Designing a minibinder against Candida albicans ATG10

The starting design is a 69-residue minibinder with two helices joined by a loop. Its target is the ubiquitin-like-conjugating enzyme ATG10 from Candida albicans, and at the outset it cannot be placed on that protein with confidence. Every structure and every effect on binding described here is computed, not measured.

Target sequence: MITNQQFNDNIEEFISIMLANLKLKGTDFEFSVNNNYVNKWNIDKMYSFVSVSVKQLRIDFTISFDDLYGVPLLNMRLYDNDTFLTSPMAQRTLAVGICRVDLHNHHLLQQPWLQVHPCETLQTIDSHLKNTPTCKYNSVIQYLCCWFGLYGLPSIFPQFSVRPNIYINNVQSCKIK

Starting binder sequence: SSKYAKAMVKDAKEYIEFLEDFLDDAIKNGDSEDFIEYLKKKIAAVRELVKEYEKLVKILEEEEEREKQ

Predicted complex (target, then binder):
């Protein structure tokens, strides 16, 4: 688990790594980043916003911290040819429908956004990182990379997956010696 | 175009590798049965997606070849 303060201190760096890795997907996706920012108006409730396009699909998403569960939270809005997709339409558009996605009021923006429900097994990320050797670099970034791959955007859209070697190199993960 | 479908196949296969590495670690660490089952189900779903896109690649390549004639 990570704290809200650890999330706030690291979200900018994580977004930079994530966007760099998305660009390595190559030109075959015809992928573009429309906009991104980290909102810091309330230093206790920071969040990132990213808008990406792949062909006719636009994905707006936020990554924030959920104090109730003590985990990062993914919210998104989907547009197919500029048509906003509701929860049932979004489920039909999603290629891999294991994650439950429902429309909720965004806990920070207080507008309807799709929310990806976190899995209750987040202790596994902590166990995985404990078995990894203490690294020279930020373990919070490692946590966010693992969270993103398991429960973030790739869990819904596998084409946003990052190559394992890129995650390891960018986060500079440690191994048990 | 077939280019998009090929990229989807490649990236989905890379995602399966990521999930399989994590599954191996989860089994070695004795993680919960629920998490291991989640990973297995996710891997299976992405494998089905790969199959669908591989079919699409074949269809699109045949259409592209026909258009050259």
């Amino acid at each position: 688990m990570i704290t809200n303060q650890q999330f706030n201190d690291n979200i900018e760096e994580f977004i930079s790594i994530m966007l760099a890795n998305l660009k390595l997907k190559g030109t075959d996706f015809e992928f573009s980043v429309n906009n991104n920012y980290v909102n810091k108006w309330n230093i206790d409730k920071m969040y990132s916003f990213v808008s990406v396009s792949v062909k006719q699909l636009r994905i707006d998403f936020t990554i924030s911290f959920d104090d109730l569960y003590g985990v990062p939270l993914l919210n998104m809005r989907l547009y197919d040819n500029d048509t906003f997709l509701t929860s049932p339409m979004a489920q039909r558009t999603l290629a891999v429908g294991i994650c439950r996605v429902d429309l909720h009021n965004h806990h920070l923006l207080q507008q309807p956004w799709l929310q990806v429900h976190p899995c209750e097994t987040l202790q596994t990320i902590d166990s995985h990182l404990k078995n990894t050797p203490t690294c020279k670099y930020n373990s919070v970034i490692q946590y966010l990379c693992c969270w993103f791959g398991l429960y973030g955007l790739p869990s819904i859209f596998p084409q946003f997956s990052v190559r394992p070697n890129i995650y390891i190199n960018n986060v500079q993960s440690c191994k048990i010696k | 175009s077939s280019k998009y479908a090929k990229a989807m196949v490649k990236d989905a296969k890379e995602y399966i590798e990521f999930l399989e590495d994590f599954l191996d670690d989860a089994i070695k660490n004795g993680d919960s049965e629920d998490f291991i089952e989640y990973l297995k189900k996710k891997i299976a779903a992405v494998r089905e997606l790969v199959k669908e896109y591989e079919k699409l690649v074949k269809i699109l390549e045949e259409e592209e070849e026909r258009e050259k004639q």

Each candidate makes one or more swaps in the current lead, the best design so far, and is compared with it. Swaps are always in the binder, and residues belong to the binder unless marked as the target's.

What happens with A45->F, in the second helix?

Prediction: The modelled interaction gets slightly stronger. The binder now has a discernible pose, in which F45 just grazes target A95. A phenyl ring offers more nonpolar surface than a methyl group, which may help, although so light a contact explains little. This candidate becomes the current lead.

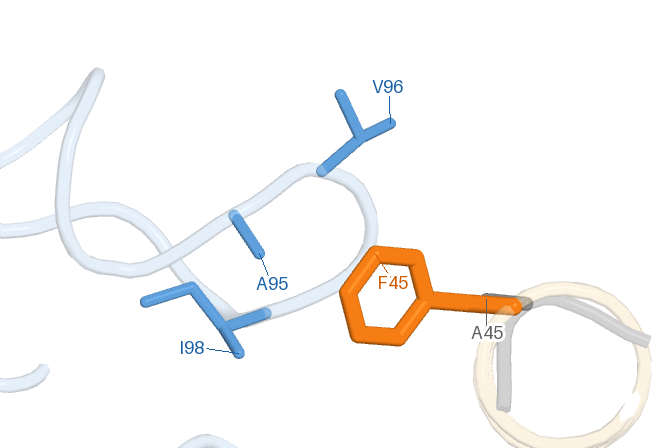
A45->F is shown with the old side chain in gray, the new one in orange, and target A95, V96 and I98 in blue. The close-ups each come from a single predicted structure, whose polar contacts are dashed; only those that persist from model to model count as bonds in the text.

How does the lead respond to Y15->A in the first helix and F35->H in the second?

Prediction: Affinity is expected to decrease. In the lead, Y15 hydrogen bonds to the backbone of target G149 and S155 and rests against target P154, P158 and S161, while F35 lies on target T124. After the swaps, no reliable pose remains. Alanine lacks tyrosine's ring and hydroxyl, and histidine is more polar than phenylalanine, so either could be responsible. Neither is kept.

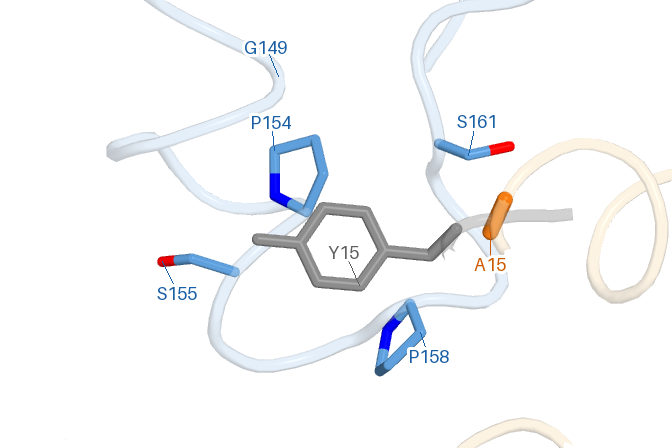
Y15->A is shown with target G149, P154, S155, P158 and S161.

What follows from D25->N and A26->G in the first helix, with D34->S in the second?

Prediction: The modelled interaction gets stronger. N25 keeps the hydrogen bond that D25 makes to target H128, position 26 has no lasting contact either way, and S34 comes just within reach of target E120. Elsewhere, S32 gains a hydrogen bond to that glutamate and Y4 leaves target F29. Removing negative charge may ease the approach to target E120, but no single swap can take the credit. All three carry forward.

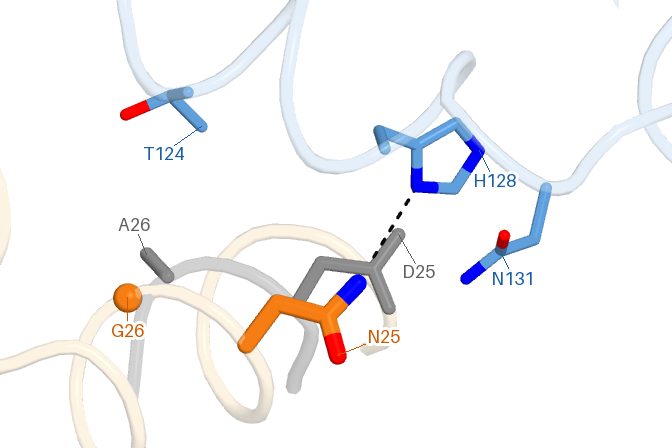
D25->N and A26->G appear with target T124, H128 and N131.

What do K13->E and D21->E do to the first helix's fit?

Prediction: Computed affinity decreases. Position 13 makes no steady contact before or after. D21 hydrogen bonds to target H128, whereas the longer E21 only leans on it. The binder shifts, and N25 and N29 lose their hydrogen bonds to target H128 and S127, respectively. Aspartate's shorter reach may suit this spot, though the charge reversal at 13 could also matter. The lead stands.

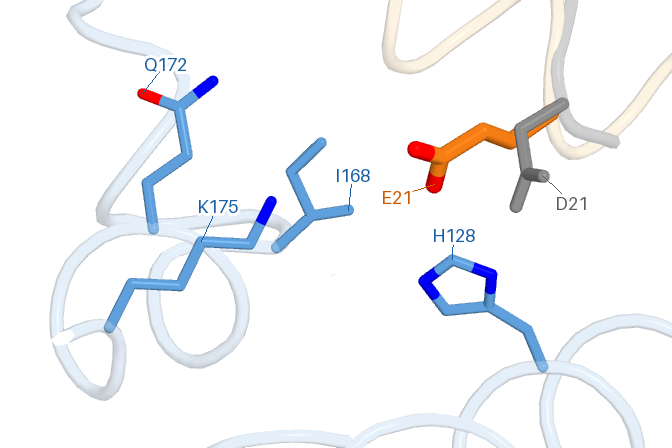
D21->E is drawn with target H128, I168, Q172 and K175.

What about F22->D and N25->Y, further along that helix?

Prediction: The pair weakens the modelled interaction. F22 nestles among target T124, I125, H128, C146 and L150. In the shifted pose, D22 instead hydrogen bonds to target Y167, Y25 lies against target H128 and bonds to its backbone, and F18 loses target L150. A carboxylate is probably a poor match for the largely nonpolar site of F22, but its effect cannot be separated from that of Y25. Both swaps are dropped.

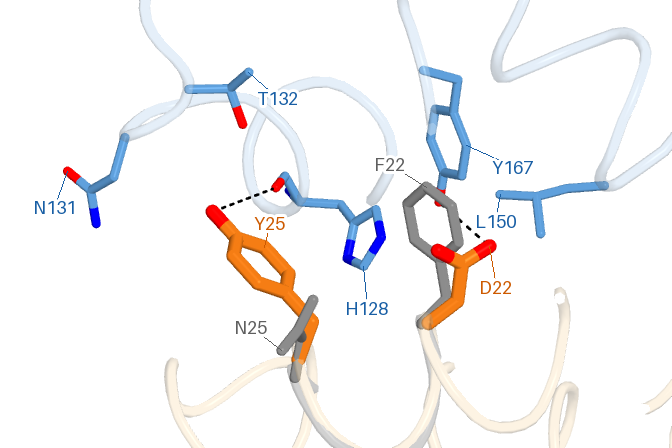
F22->D and N25->Y are shown with target H128, L150 and Y167, the old binder laid onto the new pose.

How do M8->L and Y15->H, both in the first helix, fare?

Prediction: Computed affinity stays about the same. The pose moves, and position 8 trades target F29 for target Q159. H15 retains a hydrogen bond to the backbone of target G149 and contact with target P154, suggesting that a smaller polar ring can do part of tyrosine's job here. The current lead remains.

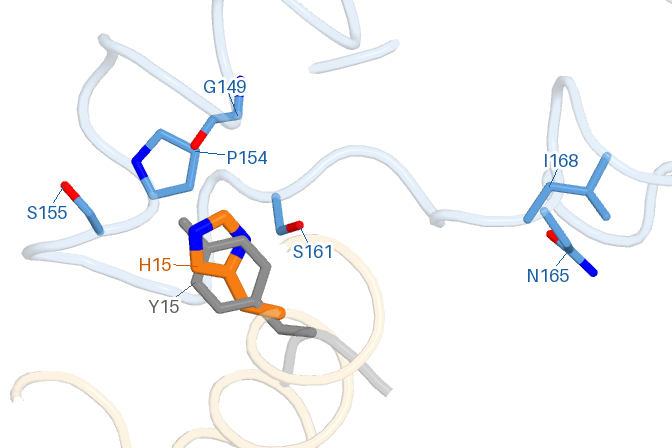
Y15->H appears with target G149, P154, S155 and S161.

What if Y15->H comes with K42->L and F45->A in the second helix?

Prediction: The modelled interaction is essentially unchanged. In a shifted pose, H15 bonds to the backbone of target G149 and P154. L42 gives up lysine's hydrogen bond to the backbone of target S155 but touches target V96, I98 and S155. A45 keeps contact with target V96 and loses target A95. Gains and losses may cancel, and none of the swaps is adopted.

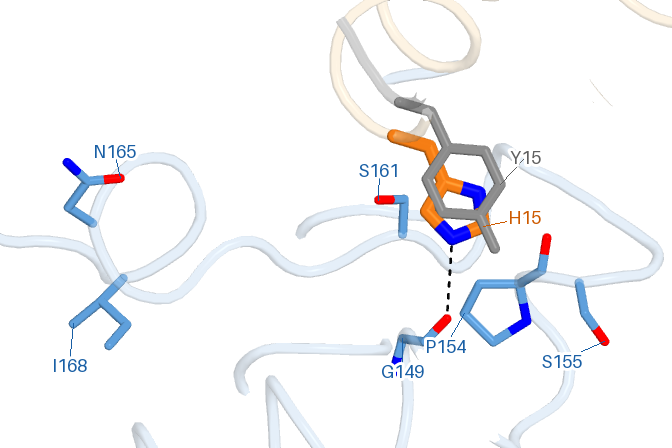
This candidate's Y15->H is shown with target G149, P154, S161 and N165.

What comes of pairing S32->P, in the loop, with K42->L?

Prediction: Computed affinity increases greatly. P32 rests against target E120, replacing serine's hydrogen bond. L42 again loses lysine's backbone bond, but stays against target S155 and adds target I98. Further away, D11 gains a hydrogen bond to target S161, while Y15 bonds to the backbone of target S155 and meets target Y167. Leucine plausibly suits its nonpolar neighbour and proline may stiffen the loop, but neither is tested alone. Both enter the current lead.

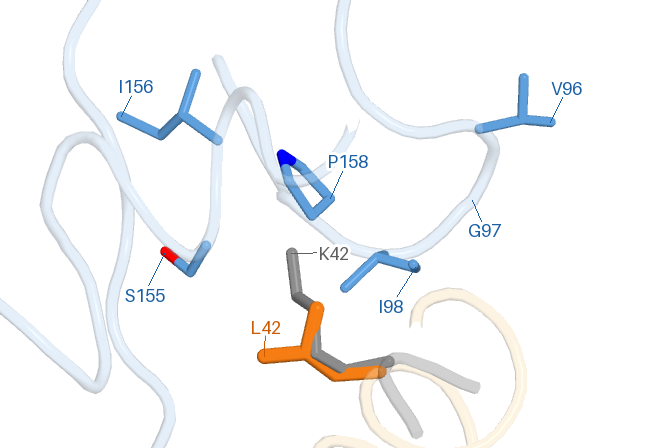
K42->L is drawn with target V96, I98, S155 and P158.

What is the effect of Y15->L, F18->Y and N25->L, all in the first helix?

Prediction: The modelled interaction gets much weaker, and the binder can no longer be placed reliably. Leucine side chains cannot make the hydrogen bonds of Y15 to the target backbone or of N25 to target H128. F18 sits against target C146, G149, L150 and Y167, where an added hydroxyl may be hard to bury. Any of these could contribute, and the lead is retained.

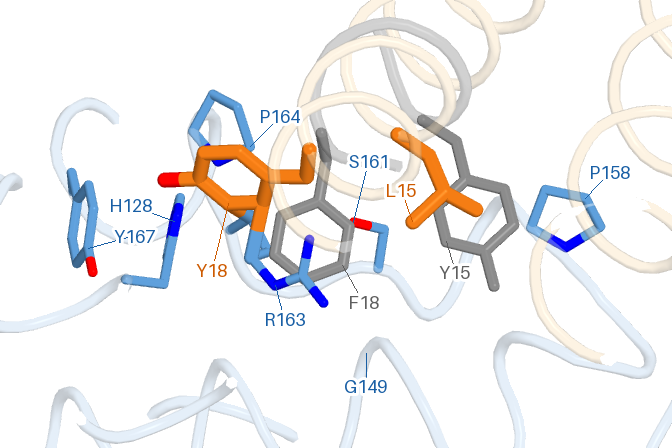
F18->Y and Y15->L appear with target H128, G149, S161 and Y167.

What does D11->Y, in the first helix, do on its own?

Prediction: There is a large decrease in computed affinity. D11 forms a hydrogen bond with target S161 and a salt bridge with target R163, while Y11 merely lies against the arginine. F18 also loses target C146, and F22 loses target I125. This single swap suggests that a small, negatively charged side chain here helps seat the whole helix. D11 stays.

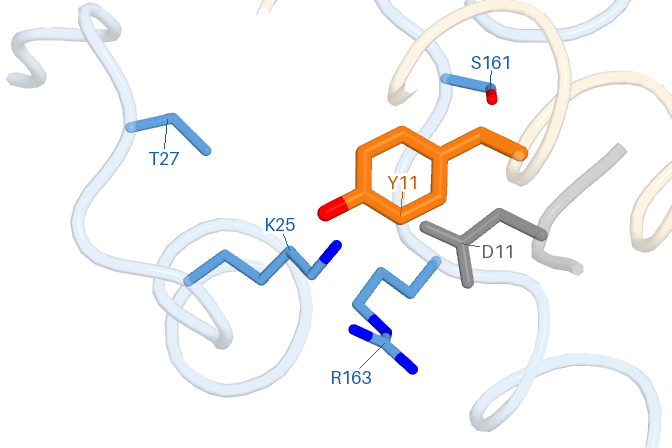
D11->Y is shown with target K25, T27, S161 and R163.

And M8->L on its own?

Prediction: Expected affinity hardly moves. M8 only brushes target Q159, whereas L8 reaches target L24, F29 and S161. Meanwhile Y15 loses target Y167 and N29 loses its hydrogen bond to target S127, so closer local packing may be offset elsewhere. The lead keeps M8.

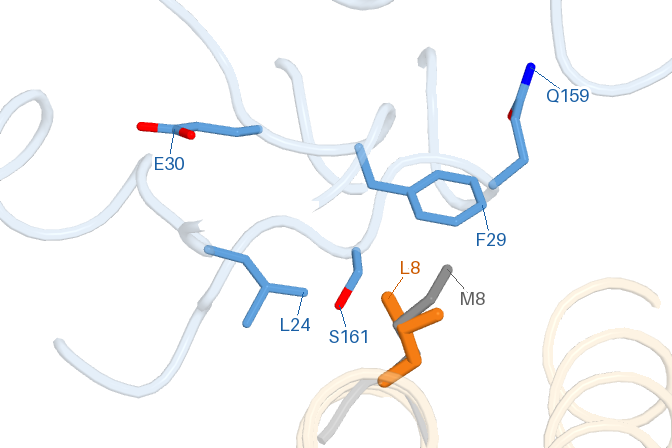
M8->L is drawn with target L24, F29, Q159 and S161.

How does the first helix take M8->L, E14->D and Y15->H together?

Prediction: The modelled interaction becomes far weaker. L8 touches target F29 and Q159, D14 skims target P164 where E14 has no steady partner, and H15 hydrogen bonds to target G149 and S155. The binder shifts, however, and D11, N25 and N29 lose their hydrogen bonds to target S161, H128 and S127, respectively. Since M8->L alone changes little, the cause probably involves the other swaps or the combination. None is kept.

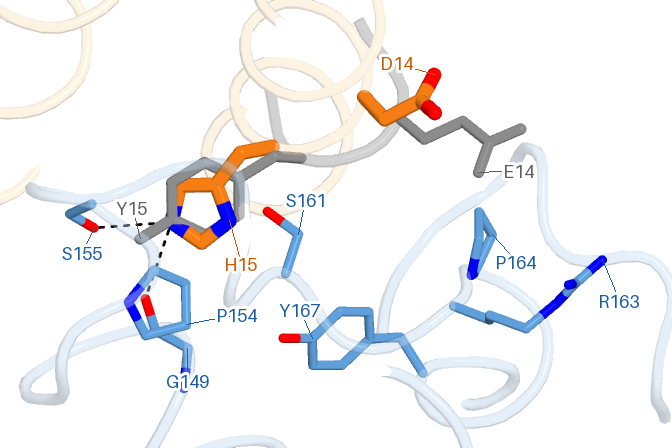
Y15->H and E14->D appear with target G149, P154, S155 and P164.

Where do F22->V and N25->L leave the design?

Prediction: Computed affinity is about level with the lead's. The binder repositions, with V22 touching target L150 and I168 in place of phenylalanine's broader contacts. L25 loses the hydrogen bond to target H128 and only grazes that area. The contacts do not explain why these losses cost so little. The lead is unchanged.

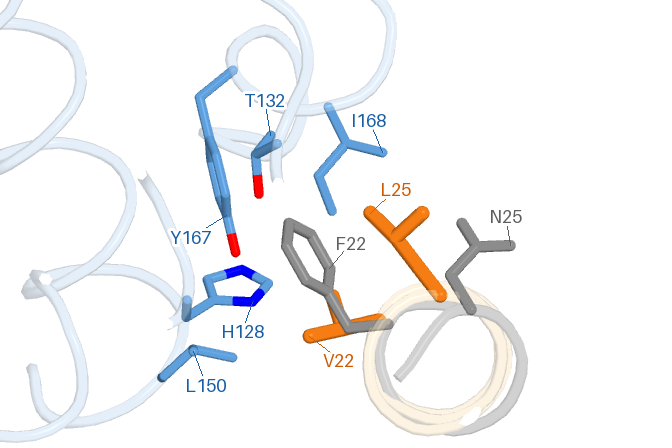
F22->V and N25->L are shown with target H128, T132, L150 and I168, the old binder laid onto the new pose.

What if F22->V comes with K10->R, also in the first helix?

Prediction: The modelled interaction gets weaker. V22 keeps target H128 and L150 but loses target T124, I125 and C146. K10 has no steady contact, whereas R10 brings its positive charge near target K25 and R163, and D11 loses its hydrogen bond to target S161. Repulsion is a plausible cause, since valine is tolerated alongside L25, though reduced packing may contribute. Neither swap carries forward.

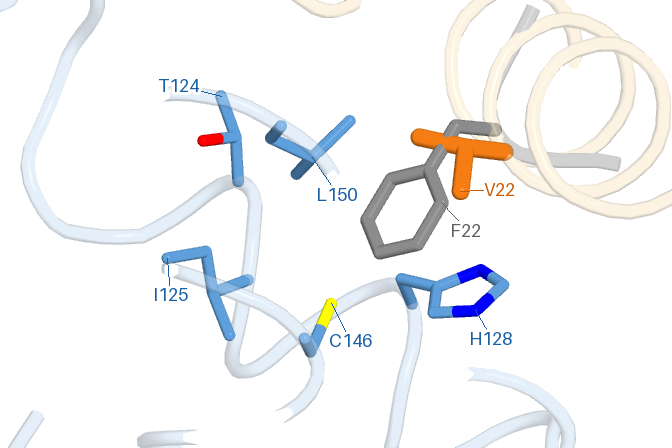
F22->V is drawn with target T124, I125, H128, C146 and L150.

The best design overall carries D25->N, A26->G, S32->P, D34->S, K42->L and A45->F. Its predicted affinity is far higher than the starting design's, and its interface is modelled with moderate confidence.

Final binder sequence: SSKYAKAMVKDAKEYIEFLEDFLDNGIKNGDPESFIEYLKKLIAFVRELVKEYEKLVKILEEEEEREKQ

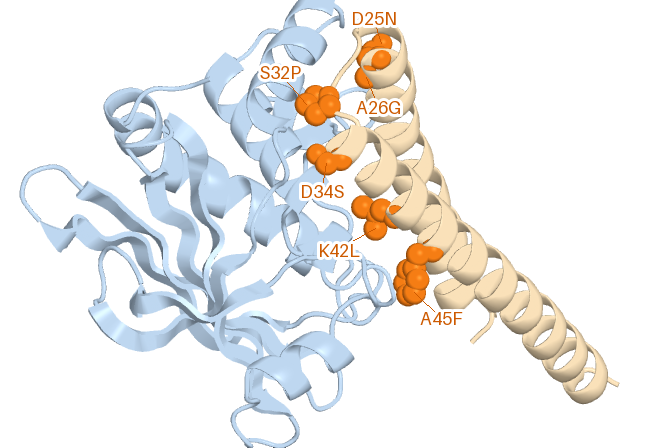
The whole final complex shows the target in pale blue and the binder in pale orange, with side chains that differ from the start as orange spheres.

Along the first helix, the predictions favor aromatic rings flanked by polar contacts. Position 11 suits aspartate, facing target S161 and R163. Position 15 suits a ring that can hydrogen bond to the target backbone, with histidine matching tyrosine only in some combinations. F18 and F22 cover the patch around target C146 and L150, although valine at 22 is tolerated in one pairing. Beyond them, the short polar D21 and N25 bond to target H128, and N29 to target S127.

In the loop and second helix, the predictions favor proline at 32 together with leucine at 42, and more mildly phenylalanine at 45, with the latter two against target I98. F35, Y38, L49 and Y53 extend this face, though none is tested alone. The clearest thing to avoid is trading the acid at 11 for a bulky neutral ring. The combined swaps also argue, less directly, against removing the ring at 15, lengthening the acid at 21, putting a charge at 22, or bringing positive charge close to target K25 and R163.